# Editing a minibinder against F-type ATPase subunit delta

A lone tryptophan stands out in this binding site, on a helix beside a stretch of hydrophobic strands and loops. The target was F-type ATPase subunit delta from Katanobacteria, or possibly one domain of it, and the binder had 64 residues. All structures and binding outcomes here were computed, not measured.

Target sequence: MKLLVTARESENILEESDTLLRSLYKVEDGNFDNEYPRTTSIKPLFEELHVDVRNKQQVEKALNDIRDTLKDSQKIQLTVAFVPNEKFLDKLKIWTEQNVGTNVILDIQTDLGILGGVKLVFNGLYKDFSLIAKLSNYFKEYNNVSQLPR

Starting binder: DEFTEEELIFMFGYFIYEEMLEMAEERGERGDEETDEELAELIEADQIFEEEARRIRRRRRRRR

Backbone model:
């Protein structure tokens, strides 16, 4: 299974998945039938995956596969100097799929104090490409797990 | 074929600067005078990223 999501989307997927997994084993009042239509992340994903929601074994397998995929996903942290909009997030997801791959969780945070640019954490490597850092220092720090500029 | 991890991190930074430049240009098209200074700084940073991105792409082609 292939997922490329933000950290917020990942948290929502996991929360909804946990709720639905618990509801599979409770037949009282049709808990799954009540909870599933209200999901914002799982329902569209199941529809895309063509999961037969009447098949309890198929549902459980799909939820476990989603959880395992997110658990094993690569995490990329970005701190940017602006509040991301949908257009940016869509472009970022496309770029990430094309250049990094799938099974990525994009953890995007905003810090207006860096004035511009980005701080990145990728595979344990930290790079500060912020505008507040001097431009010549970008290339010097390119090869370092370096310190934050002050 | 592929970027090294260090090259990939740099290309990520370049992508973000390109998007920031696009956002700043859209604001300048609306006539916001305060964006001219921001735009100039973004263009300068983007040019440095672009030059290094060209070097990275040449190195990758040579590895094939």
């Amino acid at each position: 299974m292939k997922l490329l999501v933000t950290a917020r989307e990942s948290e929502n997927i996991l929360e909804e998945s946990d709720t639905l997994l618990r509801s599979l084993y409770k037949v009282e009042d049709g808990n799954f039938d009540n909870e599933y239509p209200r999901t914002t992340s799982i329902k569209p994903l199941f529809e895309e995956l063509h999961v037969d929601v009447r098949n309890k074994q198929q549902v459980e397998k799909a939820l476990n596969d989603i959880r395992d995929t997110l658990k094993d996903s690569q995490k990329i942290q970005l701190t940017v100097a602006f509040v991301p909009n949908e257009k940016f997030l869509d472009k970022l997801k496309i770029w990430t799929e094309q250049n990094v791959g799938t099974n990525v969780i994009l953890d995007i945070q905003t810090d207006l104090g860096i004035l511009g640019g980005v701080k990145l954490v990728f595979n344990g490597l930290y790079k500060d490409f912020s505008l507040i850092a001097k431009l010549s220092n970008y290339f010097k720090e390119y090869n370092n797990v370096s310190q934050l500029p002050r | 074929d592929e970027f090294t991890e260090e090259e990939l991190i740099f290309m990520f930074g370049y992508f973000i600067y390109e998007e920031m430049l696009e956002m700043a240009e859209e604001r300048g098209e609306r006539g916001d005078e305060e964006t001219d200074e921001e735009l100039a700084e973004l263009i300068e940073a983007d040019q440095i990223f672009e030059e290094e991105a060209r070097r990275i792409r040449r190195r990758r082609r040579r590895r094939r």

The binder's first helix made most of the contacts, running past that tryptophan, W95, while its second helix reached the target's F129 and L131. Each mutant was built on the best design so far, the incumbent, and compared with it.

## E6→I, F12→D and A45→Q

This mutant scored far below the starting design and was dropped. The binder's E6 and A45 had made no steady target contact, whereas its F12 had nestled among the target's I76, L78, L92, W95, V100 and L120. The mutant could not be placed confidently, so its contacts were unknown. Burying a charged aspartate in that oily pocket was the likeliest problem, though the edits were not separated.

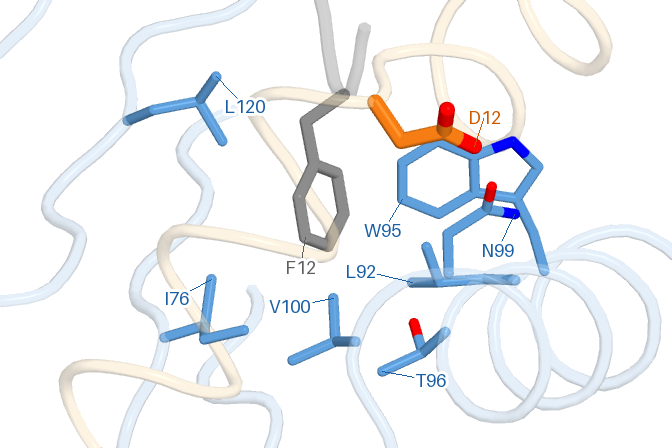
F12→D laid onto the earlier design's pose near target I76, L92, W95 and L120, with the old side chain gray, the new one orange and target residues blue. The close-ups each come from a single predicted structure, whose polar contacts are dashed; the text follows the consensus of the predictions, so the two can differ.

## E5→T and I16→P

Predicted affinity decreased sharply with this pair, and the starting design stayed. The binder's E5 had hydrogen-bonded to target N123, and its I16 had rested against target L78, V80, F88 and V118. No reliable bound arrangement emerged after the edits. Proline lacks the backbone NH that a helix needs, so P16 may have distorted the main binding helix as well as removing a well-placed hydrophobic side chain.

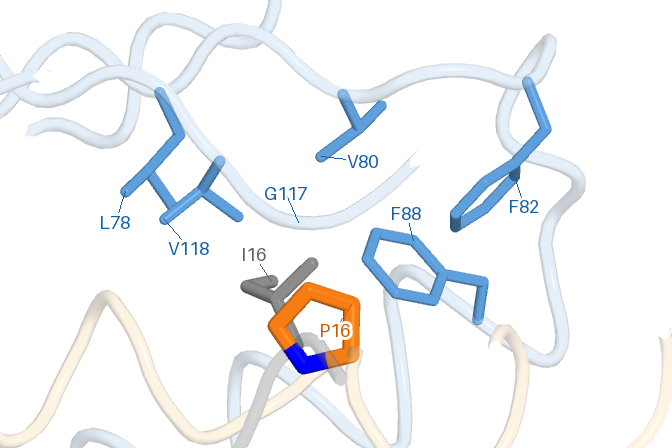
I16→P beside target L78, V80, F88 and V118.

## I9→M

I9→M was computed to be favorable, and the mutant became the incumbent. The isoleucine, in the first helix, had touched target F122, L125, K127 and F129. Methionine gave up F129 but added L120 and Y126, suggesting that a longer, flexible side chain fitted these strands better than a branched one. The binder's E6 also gained a salt bridge to target K127, while contacts shifted around binder I16, Y17 and M20.

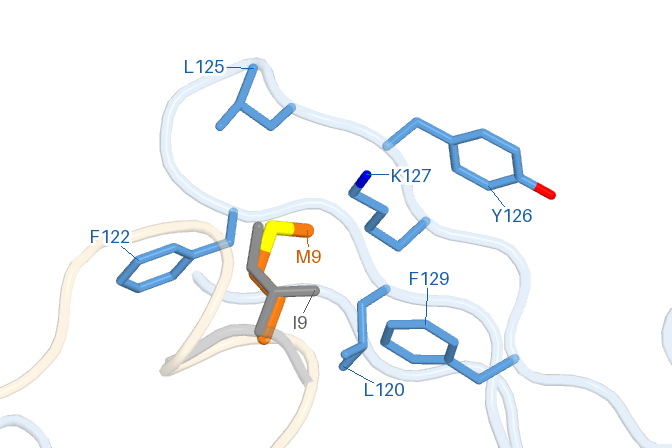
I9→M among target L120, F122, L125, Y126, K127 and F129.

## E5→P and M20→Q

Together these edits were expected to enhance affinity, and both were carried forward. The binder's M20 had lain against target F82 and G116. Glutamine kept the F82 contact and hydrogen-bonded to the backbone of target L115 and G117, a plausible benefit because a glycine-rich loop leaves its backbone accessible to polar partners.

P5 gave up the hydrogen bond to target N123 and made no lasting contact of its own. Proline is often tolerated near the start of a helix, where this one sat, but neither edit could be credited alone.

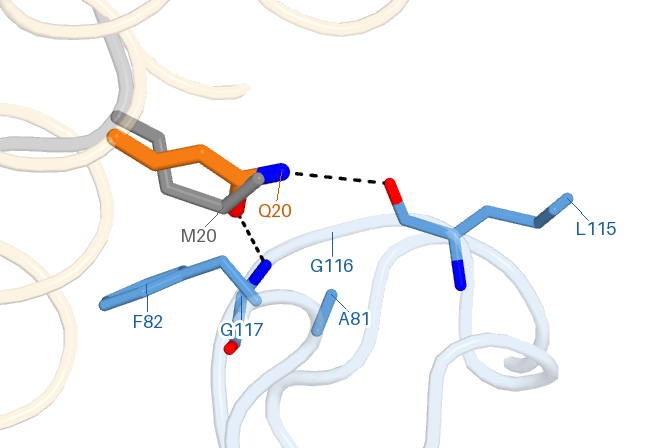
M20→Q next to target F82, L115, G116 and G117.

## L8→Y and E26→L

The mutant scored below the incumbent and was set aside. Binder L8 had touched target N99, V100 and F122, and tyrosine kept only V100 and F122. Further along the first helix, leucine could not replace E26's salt bridge to target K87, and the binder's E22 lost its bridge to that lysine too. Leaving K87 without acidic partners may have mattered, as may the bulkier ring at position 8.

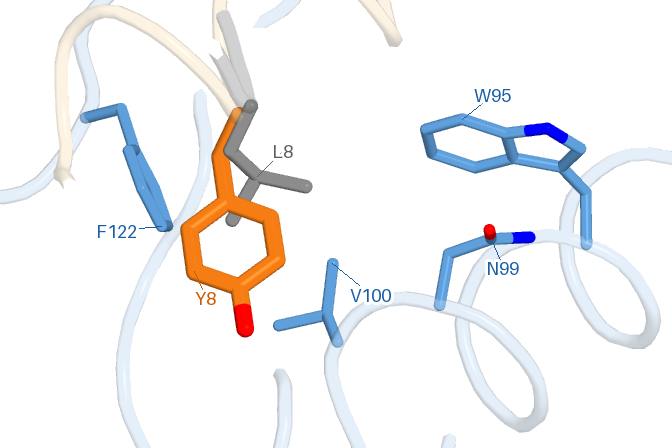
L8→Y near target W95, N99, V100 and F122.

## F12→I, Y17→F and E22→Y

These first-helix edits were computed to be unfavorable and were not kept. I12 still reached target I76, W95 and L120 but lost L78 and L92. F17 stayed against the target but, lacking tyrosine's hydroxyl, no longer hydrogen-bonded to the backbone of F129 and L131. Y22 only grazed target K87 and K91, with which the glutamate had formed salt bridges. Each edit gave something up, so the cost could not be assigned to just one.

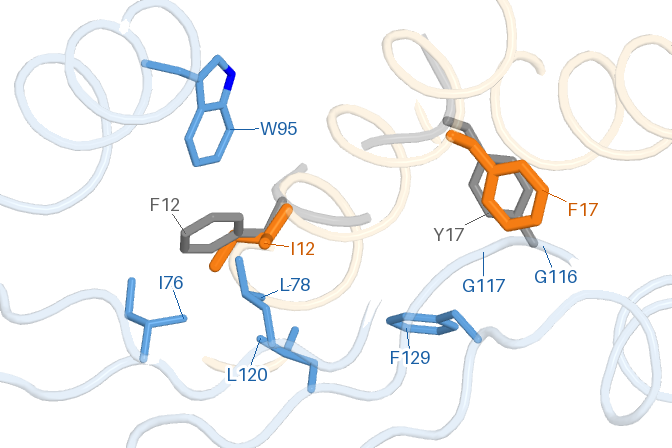
F12→I and Y17→F with target I76, L78, W95, G117, L120 and F129.

## L42→Y

On its own, L42→Y was expected to reduce affinity greatly, so leucine stayed. This second-helix residue had only brushed target L131, and tyrosine added a hydrogen bond to the backbone of target L115. However, binder I16 lost target V80 and G117, and binder Y17 lost G116. The larger ring may have nudged the first helix out of position, costing more than the new bond returned.

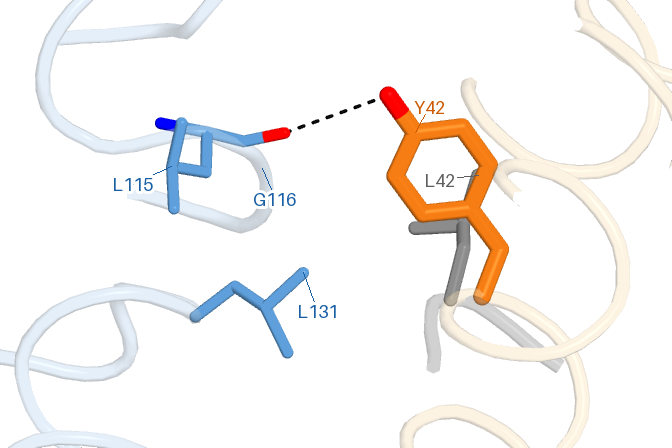
L42→Y beside target L115, G116 and L131.

## F12→L and M23→S

Predicted affinity was essentially unchanged, and the incumbent stood. Binder L12 retained target L78, W95 and L120 while losing I76 and L92. S23 gave up the methionine's contacts with target F82 and F88. Unless the edits offset each other, neither an aromatic ring at position 12 nor a large side chain at position 23 was essential.

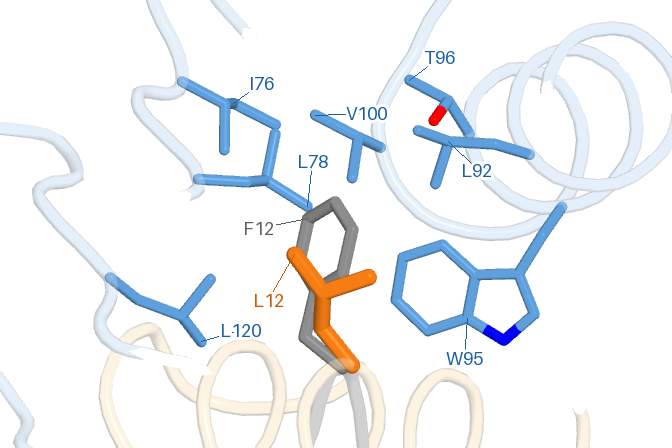
F12→L among target I76, L78, L92, W95 and L120.

## E2→Y

This mutant scored about level with the incumbent and was not adopted. Position 2 lay in the binder's N-terminal loop, where neither glutamate nor tyrosine made steady contact with the target. The added ring apparently had nothing to bind.

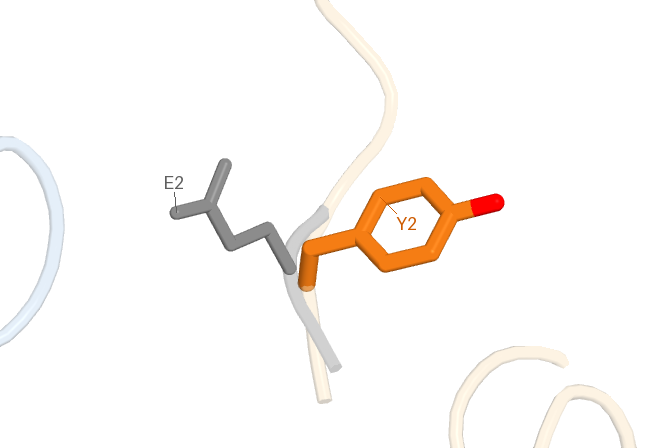
E2→Y, with no target residue close enough to be drawn.

## Y17→W and E44→P

The pair was expected to hurt badly and was discarded. Binder W17 kept tyrosine's contacts with target G116 and G117 and a hydrogen bond to the F129 backbone, but it lost the bond to L131 and simply leaned on that residue. P44 removed a salt bridge to target K134 and put a proline inside the second helix. Binder L8 and I16 also shed contacts, so either the larger ring or a bent helix could have disturbed the fit.

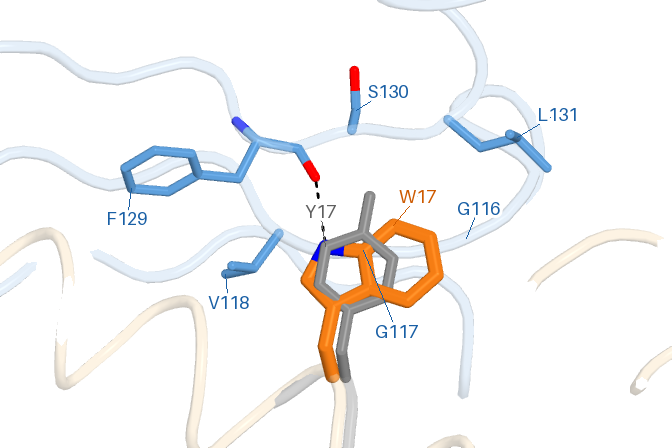
Y17→W near target G116, G117, F129 and L131.

## F12→K

Predicted affinity decreased steeply with this single edit, which was rejected. The binder's lysine touched target L78, W95 and L120, just as leucine had, and even hydrogen-bonded to T96. Like leucine, it lost phenylalanine's contacts with I76 and L92. The difference probably lay in its charge, since one hydrogen bond rarely repays stripping water from an ammonium group. Binder Q20 also lost its bond to the target's L115 backbone.

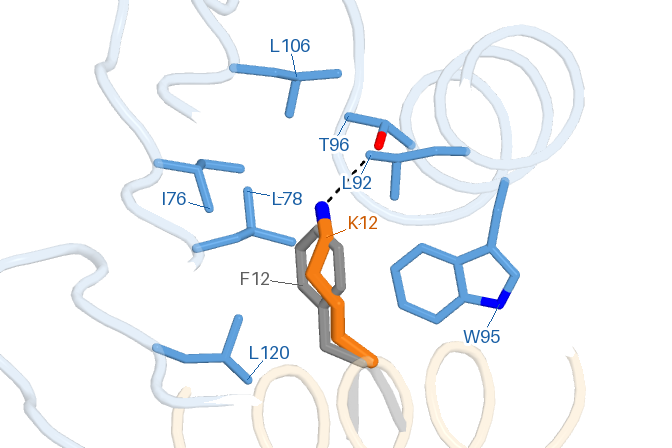
F12→K among target L78, W95, T96 and L120.

## I16→N and Y17→L

This mutant scored far below the incumbent and went no further. Binder I16 had contacted target L78, V80, F88, G117 and V118, but the polar asparagine kept only V118. L17 had no persistent contact, giving up tyrosine's fit against target G116 and G117 and its backbone hydrogen bonds. Binder Q20's bond to target L115 and E44's bridge to target K134 also disappeared. Together, the edits seemed to loosen the center of the interface.

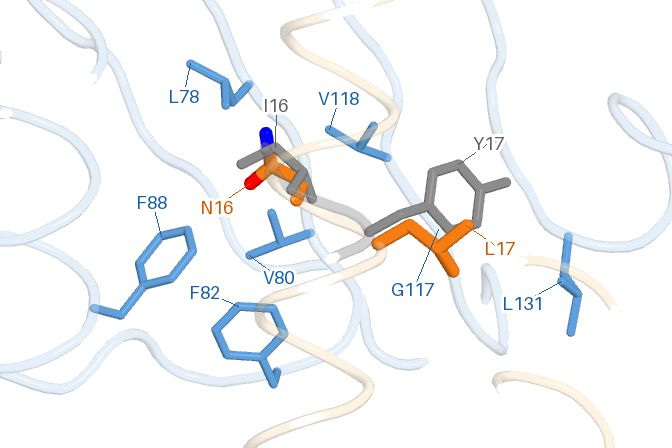
I16→N and Y17→L with target L78, V80, F88, G117, V118 and L131.

## G13→Y and Q20→W

These edits were computed to be strongly unfavorable, and neither was retained. Binder G13 had lain in slight contact with target V118, L120 and F129, and tyrosine pressed against V118 and F129. W20 still touched target F82 but lost glutamine's hydrogen bonds to L115 and G117. Those lost bonds could explain the result, as could crowding where glycine had let the first helix approach closely.

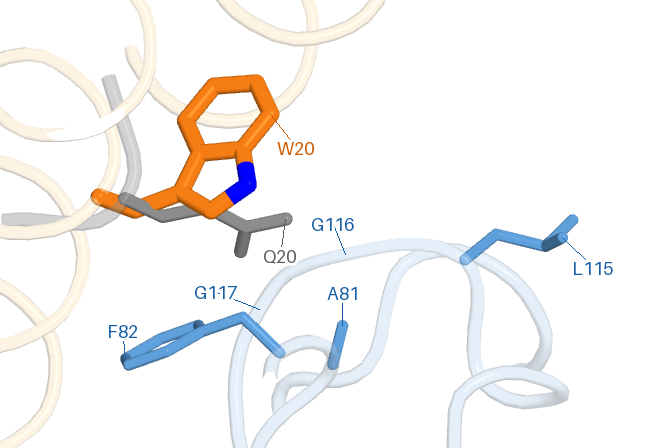
Q20→W beside target F82, L115, G116 and G117.

## L8→H and M23→V

The combination was expected to reduce affinity substantially, leaving the incumbent in place. Binder H8 kept target F122 but lost leucine's contacts with N99 and V100, while V23 no longer reached target F82 or F88. Serine at position 23 had lost the same contacts without an evident net cost, which cast suspicion on the more polar histidine. Valine is a poor helix former, though, and may have contributed.

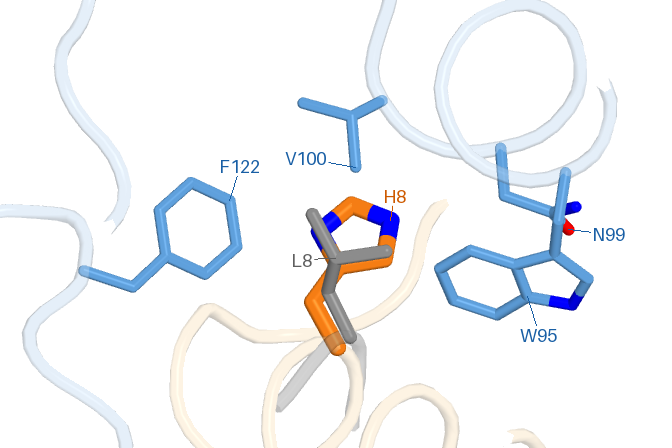
L8→H near target W95, N99, V100 and F122.

## F12→L, E29→D and E38→I

Predicted affinity increased, and this mutant became the incumbent. Binder L12 again held target L78, W95 and L120 without reaching I76 or L92. Position 29, in a binder loop, made no steady contact before or after. In the second helix, E38 had also lacked a steady partner, whereas I38 lightly touched target L115 and L131, and binder L42 now settled against L131. A snugger hydrophobic patch there was a possible explanation, but the contacts did not show which edit helped.

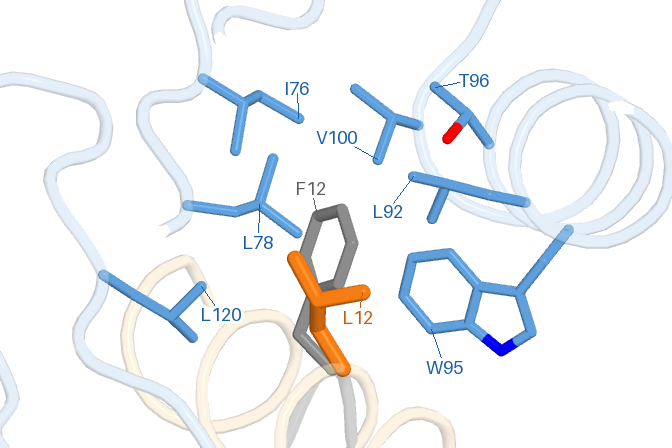
F12→L with target I76, L78, L92, W95, V100 and L120.

## E41→Q

E41→Q was computed to be roughly neutral, so the glutamate remained. Glutamine preserved this second-helix residue's contacts with target L131 and L135 but lost the salt bridge to K134. That bridge apparently added little, perhaps because binder E44 could pair with the same lysine.

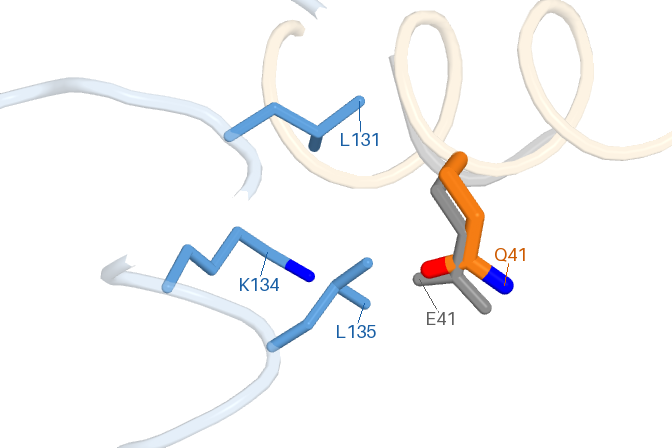
E41→Q beside target L131, K134 and L135.

## The final design and what the target wants

The best design carried E5→P, I9→M, F12→L, M20→Q, E29→D and E38→I. It scored far above the start, and its interface was predicted with confidence.

Final binder: DEFTPEELMFMLGYFIYEEQLEMAEERGDRGDEETDEILAELIEADQIFEEEARRIRRRRRRRR

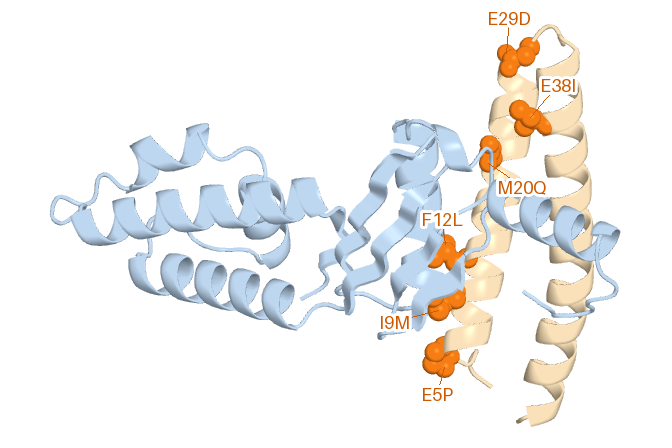
The whole final complex, with the target pale blue, the binder pale orange and side chains that differ from the start as orange spheres.

The predictions favored a hydrophobic face on the binder's first helix: leucine at 8 against target N99 and F122, methionine at 9 along L120, F122 and L125, leucine or phenylalanine at 12 beside W95, and isoleucine at 16 against L78, V80 and F88. Binder F15 also lay against W95, though it was never varied.

Next to that face, they favored side chains able to hydrogen-bond to the target's backbone, with tyrosine at 17 reaching F129 and L131 and glutamine at 20 reaching L115 and G117. Binder glutamates at 19, 22, 26 and 44 complemented target K87, K91 and K134, while the charge at 41 appeared dispensable.

The clearest things to avoid, each computed for a single edit, were lysine in the pocket at position 12 and a bulky tyrosine at 42. Mutants with several edits also argued, less directly, against aspartate at 12, a polar residue at 16, large rings at 13 and 20, and proline in the middle of either helix.